Interviewer: The target is a flavodoxin family protein from an unclassified Butyrivibrio, possibly just one domain of it, and the starting design is a 65-residue minibinder.

Target: MKVLVINGSPRNIGVTSKTLHVIEKELVDFGVDVEFVELGKINMSHCIGCCSCYTTGKCHIDDDAEELSKKIAEADGLVLGSPTYASNVSGIMKDFIDRGHFVIEQLLHGKYCVTVATGENYGNKDTLKVLNNLVLYSGGRLSDSVLIKAPFNDASGVEEMVNAKGKKAARKLFYGIGKKSVHPLQSLFHFIIFNFGIRSFVQKKGKKYSGVVKKWEAMGIC

Starting design: QSPAEMLLMLIKMAEKMLNNKKINSDDDDDDDDDEDDDDDDDERDIDLIEQMLEFLRKLLDFYSQ

Computed backbone of the complex, before any changes:
Amino acid sequence: MKVLVINGSPRNIGVTSKTLHVIEKELVDFGVDVEFVELGKINMSHCIGCCSCYTTGKCHIDDDAEELSKKIAEADGLVLGSPTYASNVSGIMKDFIDRGHFVIEQLLHGKYCVTVATGENYGNKDTLKVLNNLVLYSGGRLSDSVLIKAPFNDASGVEEMVNAKGKKAARKLFYGIGKKSVHPLQSLFHFIIFNFGIRSFVQKKGKKYSGVVKKWEAMGIC
Amino acid sequence: QSPAEMLLMLIKMAEKMLNNKKINSDDDDDDDDDEDDDDDDDERDIDLIEQMLEFLRKLLDFYSQ
Repeated sequence: MKVLVINGSPRNIGVTSKTLHVIEKELVDFGVDVEFVELGKINMSHCIGCCSCYTTGKCHIDDDAEELSKKIAEADGLVLGSPTYASNVSGIMKDFIDRGHFVIEQLLHGKYCVTVATGENYGNKDTLKVLNNLVLYSGGRLSDSVLIKAPFNDASGVEEMVNAKGKKAARKLFYGIGKKSVHPLQSLFHFIIFNFGIRSFVQKKGKKYSGVVKKWEAMGIC
Repeated sequence: QSPAEMLLMLIKMAEKMLNNKKINSDDDDDDDDDEDDDDDDDERDIDLIEQMLEFLRKLLDFYSQ
């Protein structure tokens, strides 16, 4: 069993990083092979919007983003964590979302996921929704979604909440992967979005998206 | 069936699922224990159904132009 933990925080000692490390430790204690990735430390350029990957099936930018997407494609589970910056994911996480080929290539097909959003103010739920929709649109299944609010004047309450929610999310992910848990509502949502949105759009575009269609065929989606 | 008729059927089904979830949520007492995680699952399900309805209604509008 292989899980990647993706840290979208630029700060390795913040609440996001702490929550992700609690998840990592619990998964390791279950015997899971975990790779922890600091997005702030990888070599990753911004997406330039050229769209050539739709035809070729591969981004022409040769950096760590393409390798990371391959690792995700081979993993059983994914944990995505981000602090809330202006009611959204961090800029680093957004770069990874743009470069990762998640939605169009259905990167998370057959995978189980945990999402983590943290923050002190309004917009935490919006950040979590961005991550949840990324997972669901990409063919993944949410085993858990974690929202951590900074405590008003109490840092000790954050540690207990982080530990409790982090351990629970790790357990839900571990058992979800092992049991191949069924999520009927999430499956219905994805069926609608994929067949009436993504697949319909790509099929109308023809050769421009031939690289995408080849990847779908290799995964048995089409 | 036409795409619009299929979308209307899916919308009606999703509306029934949403109503059932909201009825159960409205009947809940304040004694609900967040430790059981059941209320969080229901909140997520309601949000997912609402997103699904929003998408289906936009599709129906597109086919109605």

How does the binder sit?

Designer: Every structure and outcome here is predicted by a model, with no binding measurements behind it. Residues numbered up to 65 are the binder's, and those above 100 are the target's.

The binder's second helix lays L48, I49, M52, F55, L56 and L59 along a hydrophobic helical stretch of the target formed by L185, L188, F189, I192, I193 and F196. Q51 hydrogen-bonds to N133, while D37 and E43 form salt bridges with target lysines. From the first helix, M6 and L7 lean on F196, and M17 on L188.

Interviewer: What happens with K12->A/R44->F?

Designer: The pair is computed to be favorable and becomes the running best. In the second helix, R44 only grazes the target, whereas phenylalanine settles against N132, L136, L142 and Q186. An uncharged ring plausibly suits those leucines better. Position 12, in the first helix, has no lasting contact either way, though its share of the gain can't be separated out.

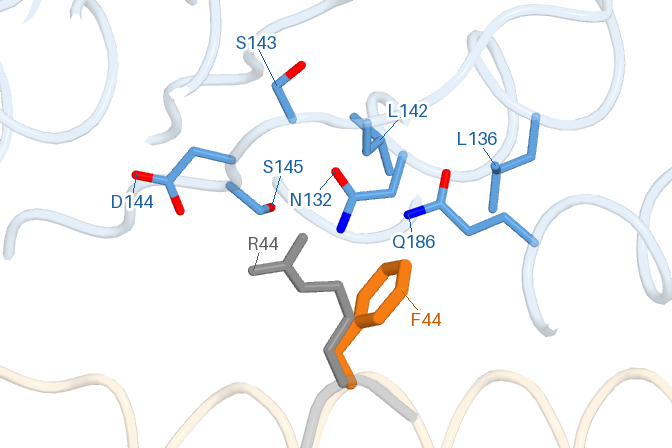
R44->F, with the old side chain gray, the new one orange, and target residues including N132, L136, L142 and Q186 blue. Here and below, any dashes link polar atoms that lie close in one sampled model; some don't hold up in repeat predictions, and the text doesn't count them.

Interviewer: And L48->G?

Designer: That is computed to be strongly unfavorable. Leucine nestles among the target's L136, L185, Q186 and F189; with glycine, the binder can't be placed reliably. Glycine removes the hydrophobic side chain and may also loosen the helix.

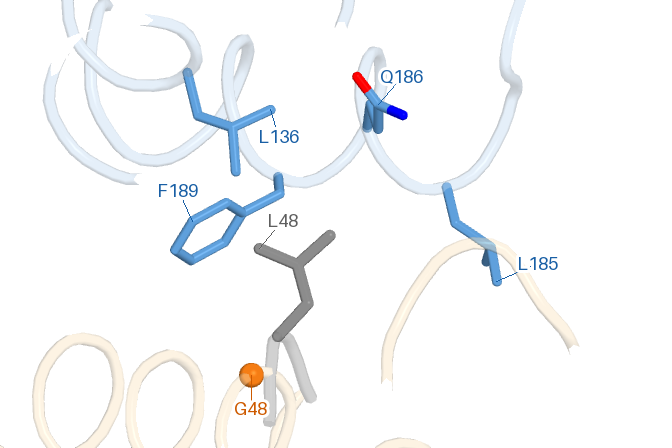
L48->G beside target residues L136, L185, Q186 and F189.

Interviewer: What about D38->E, early in the second helix?

Designer: It is computed to be neutral, so D38 stays. Aspartate forms a salt bridge with the target's K168, while the longer glutamate finds no stable partner. That bridge seems to contribute little.

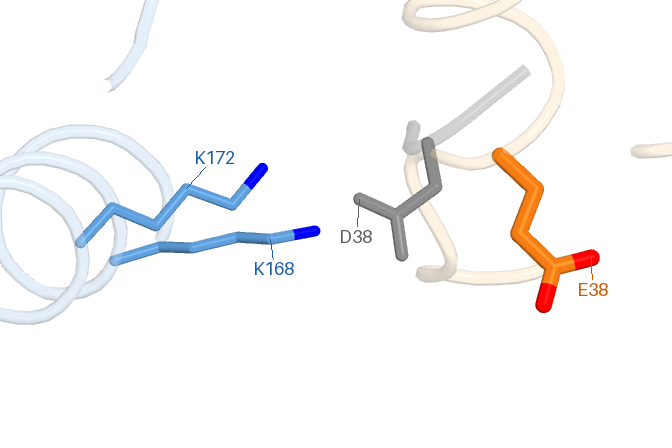
D38->E with the target's K168 and K172.

Interviewer: How does E35->R/D38->I fare?

Designer: This mutant is computed to be unfavorable. Loop position 35 makes no lasting contact before or after, and I38 gives up the K168 bridge. Elsewhere D41 pairs with K172, but F44 leaves N132 and D47 loses its bridge to K129. Reducing negative charge near a lysine-rich surface may hurt, though neither mutation can be blamed alone.

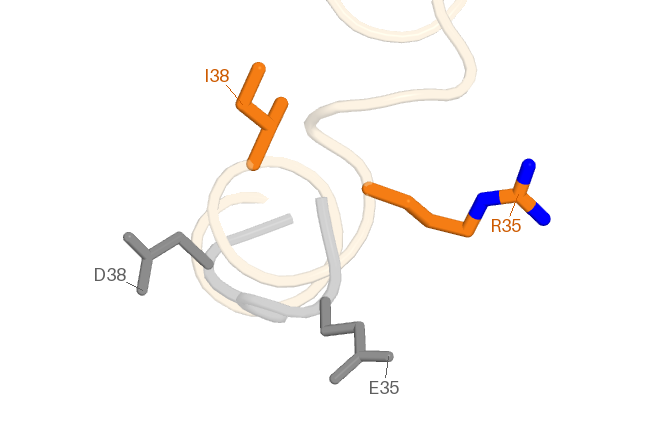
E35->R/D38->I, with the old binder overlaid on the new pose and no target residue near enough to draw.

Interviewer: What does M6->Q do in the first helix?

Designer: It is computed to be favorable and joins the running best. Methionine rests on the target's F196, whereas glutamine only brushes it, and the binder's L7 and L10 close onto the ring. Perhaps the polar side chain lets those leucines sit better.

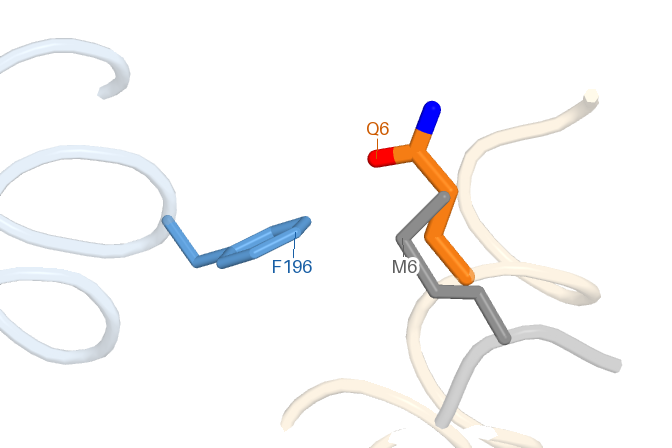
M6->Q next to the target's F196.

Interviewer: And L7->Y/L48->M?

Designer: Together they are computed to be unfavorable. Y7 still meets F196. M48 keeps L185, Q186 and F189 but loses L136, which F44 picks up, and Q51 gains a hydrogen bond to Y137. Leucine's shape may fit better at either site, but the contacts don't clearly explain the decline.

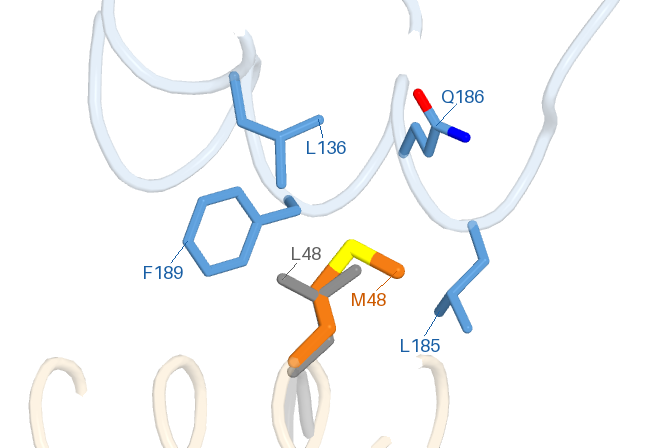
L48->M among target residues L136, L185, Q186 and F189.

Interviewer: What comes of F55->I?

Designer: The mutation is computed to be favorable and is carried forward. Phenylalanine reaches the target's I192, I193, F196 and G197; the smaller isoleucine sits against F189 and I193. The binder's Y63 now lies against F196 and hydrogen-bonds to its backbone, and Q6 moves closer to that ring too. Less bulk may let the helix end seat better, outweighing the loss of D47's bridge to K129 and L48's contact with L136.

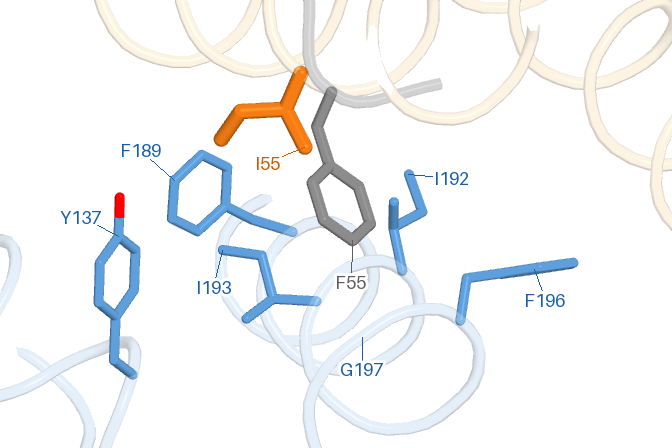
F55->I with target residues including F189, I192, I193 and F196.

Interviewer: How about Q51->E?

Designer: Its effect is computed to be neutral, and Q51 remains. Glutamate keeps the hydrogen bond to the target's N133 and the contact with F189. It no longer lies against K129 and, despite its charge, forms no salt bridge there.

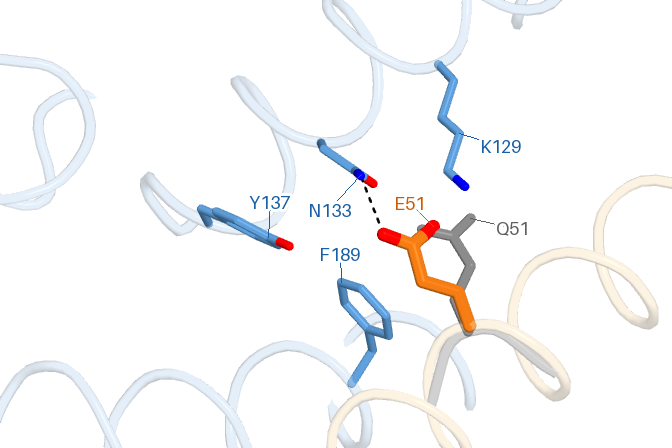
Q51->E near the target's K129, N133, Y137 and F189.

Interviewer: And Q6->T/Q51->M?

Designer: That combination is computed to be unfavorable. T6 still touches F196, but the binder's L10 comes away from it. M51 lies against N133 and F189 without glutamine's hydrogen bond or its K129 contact. Either the missing polar bond or the change in the first helix could be responsible.

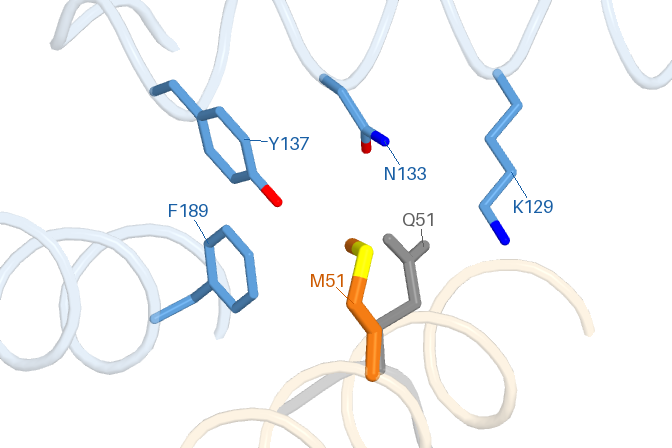
Q51->M with target residues K129, N133, Y137 and F189.

Interviewer: What is predicted for L7->G?

Designer: It is computed to be highly unfavorable. Position 7 loses the target's F196, and so do L10 and Y63, including Y63's backbone hydrogen bond. F44 regains N132, which doesn't compensate. The leucine probably supports the whole cluster around F196, and glycine may also destabilize the first helix.

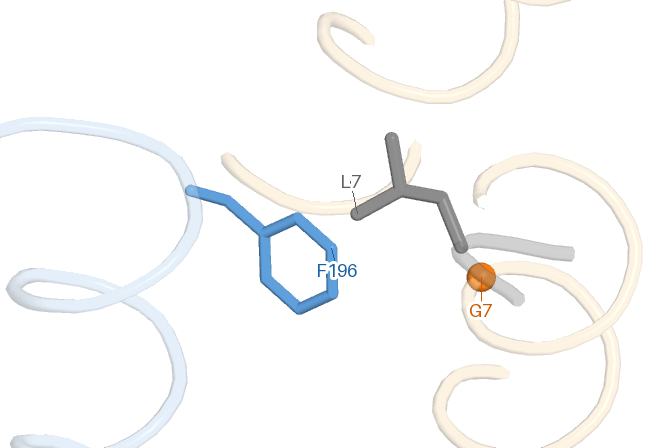
L7->G beside the target's F196.

Interviewer: What about L59->F/F62->Y, toward the end of the second helix?

Designer: The pair is computed to be neutral and isn't kept. F59 retains leucine's contact with F196 and adds I192 and G197. Where F62 just skims the target's K204, tyrosine hydrogen-bonds to it. Extra contacts don't necessarily improve predicted binding.

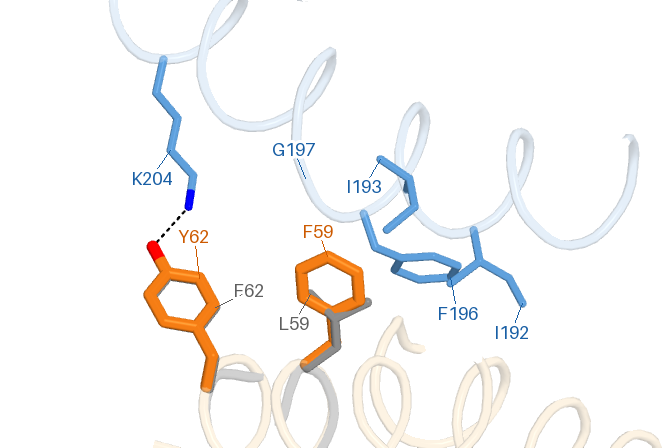
L59->F/F62->Y with target residues including I192, F196, G197 and K204.

Interviewer: And L56->Y?

Designer: This one is computed to be unfavorable by a wide margin. Tyrosine touches I192 as leucine does, but its neighbors rearrange. M52 shifts from I192 to L185, L10 moves from F196 to I192, M17 leaves L188, and P3 meets F196. The bulky, polar-tipped ring probably disturbs how both helices lie.

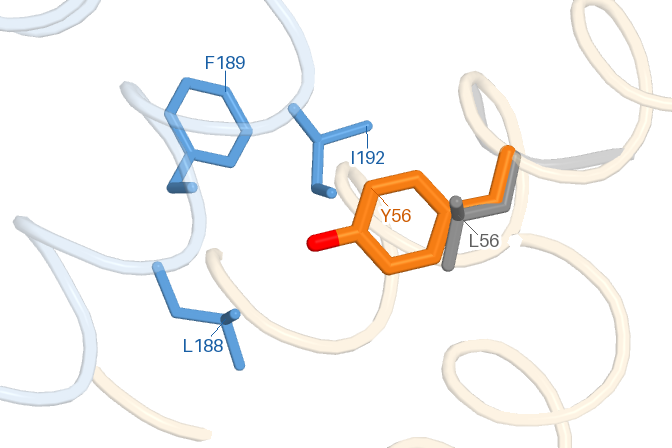
L56->Y against the target's L188, F189 and I192.

Interviewer: How does Q51->E/F62->Y come out?

Designer: It is computed to be neutral, leaving the running best unchanged. E51 again holds N133 and F189 while letting go of K129, and Y62 again hydrogen-bonds to K204. That bond may be worth little because water competes for exposed polar groups.

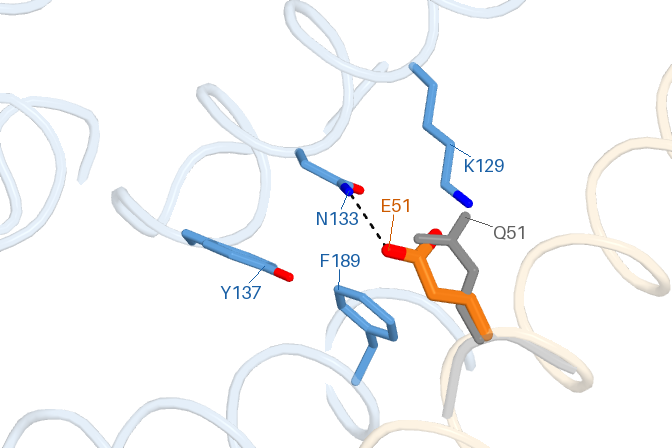
The Q51->E mutation of this pair, with the target's K129, N133, Y137 and F189.

Interviewer: What does L10->F do?

Designer: The swap is computed to be neutral, so leucine stays. From the first helix, phenylalanine keeps F196 and also reaches the target's L188, F191 and I192. There is apparently room for a ring, but the contacts don't explain why it brings no gain.

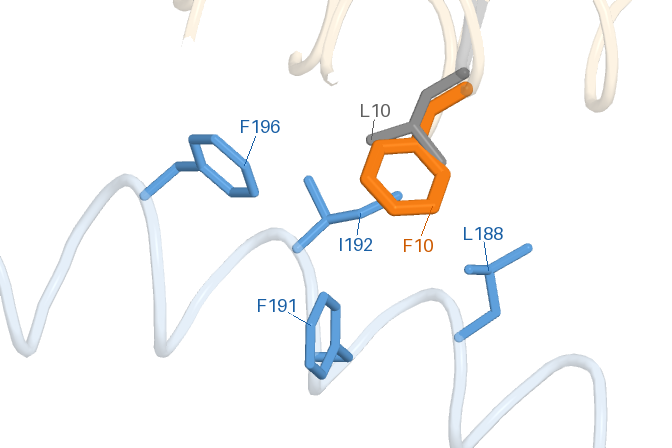
L10->F among target residues L188, F191, I192 and F196.

Interviewer: And D37->E?

Designer: That too is computed to be neutral and is left out. In the running best, D37 hardly reaches the target's K168, while the longer glutamate forms a salt bridge. As at position 38, pairing with this lysine seems to matter little.

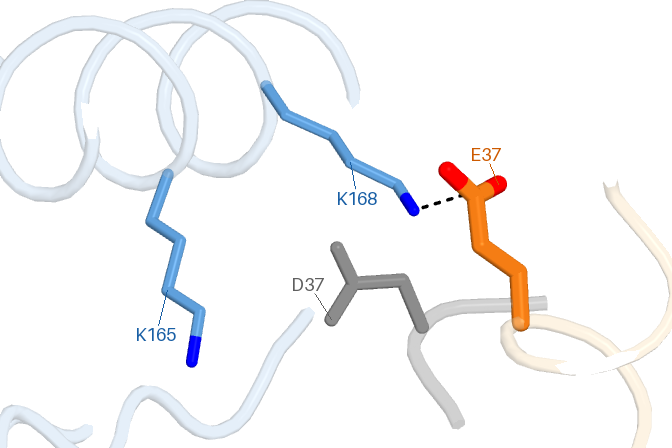
D37->E near the target's K165 and K168.

Interviewer: What happens with F44->L?

Designer: Leucine there is computed to be unfavorable. Phenylalanine rests against the target's L142 and Q186, while leucine holds no consistent contact. Being hydrophobic seems insufficient without the ring's reach.

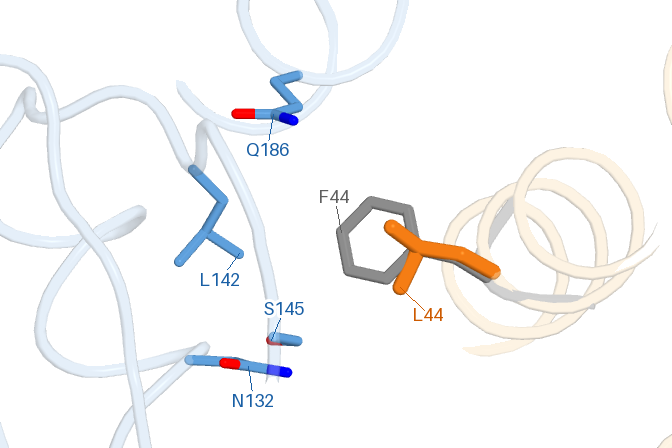
F44->L with target residues N132, L142, S145 and Q186.

Interviewer: How about L59->S?

Designer: It is computed to be strongly unfavorable. Serine scarcely reaches F196, which leucine covers. Q6 also loses F196, I55 loses F189 and Q51 loses K129. Gains farther back, D47 with K129, L48 with L136 and Q51 with Y137, don't make up for it. Since the mutant containing F59 is tolerated, this site probably needs a sizable hydrophobic side chain.

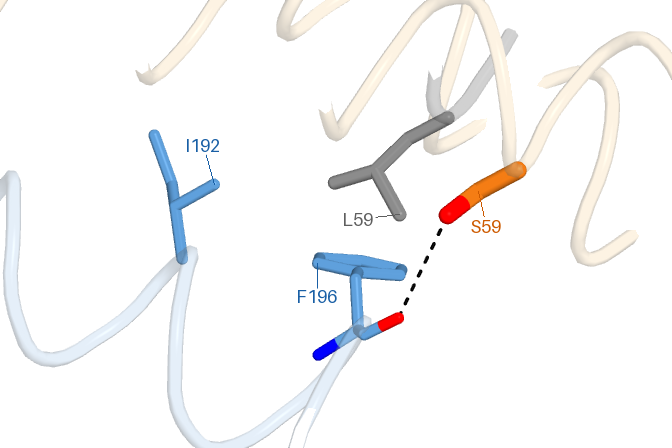
L59->S beside the target's I192 and F196.

Interviewer: And L48->F?

Designer: This mutation is computed to be very unfavorable. The ring keeps L185, Q186 and F189 and adds L136, but the binder's F44, one helical turn away, loses L142 and Q186. The rings may crowd each other. Taken with glycine and the mutant containing methionine, this suggests a site fitted to leucine's size and shape.

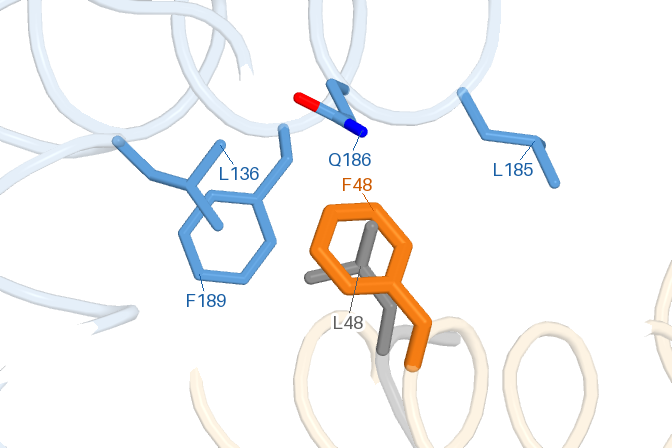
L48->F among the target's L136, L185, Q186 and F189.

Interviewer: Which design is best overall?

Designer: The one carrying M6->Q/K12->A/R44->F/F55->I. It is computed to be far more favorable than the start, and its interface is predicted with confidence.

Final design: QSPAEQLLMLIAMAEKMLNNKKINSDDDDDDDDDEDDDDDDDEFDIDLIEQMLEILRKLLDFYSQ

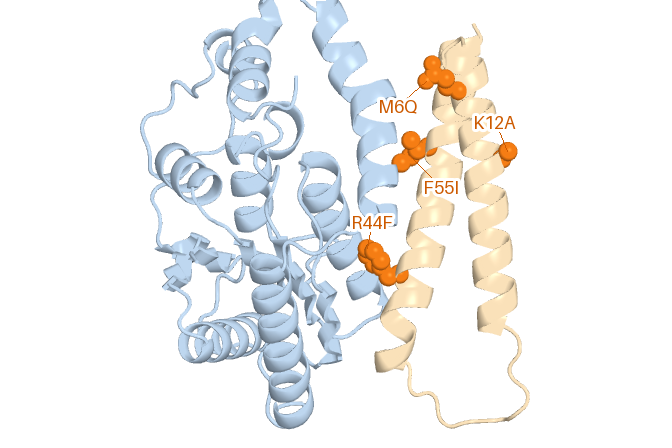
The whole final complex, with the target pale blue, the binder pale orange, and side chains that differ from the start as orange spheres.

Interviewer: So what does this target want from a binder?

Designer: The predictions favor a well-fitted hydrophobic face along the target's L185 to F196. On the binder's second helix, that means phenylalanine at 44, leucine at 48 and 56, isoleucine rather than phenylalanine at 55, and a substantial hydrophobic residue at 59. M52 lies within that face, though no mutant tests it. Glutamine or glutamate at 51 keeps the hydrogen bond to N133. Around the target's F196, the favored arrangement combines glutamine at 6, leucine at 7, leucine or phenylalanine at 10, and Y63 reaching the backbone.

They argue against glycine at 7 or 48, serine at 59, and aromatic rings at 48 or 56. Extra polar bonds to the target's K168 or K204 bring no clear predicted benefit, so side-chain fit along the hydrophobic face comes first.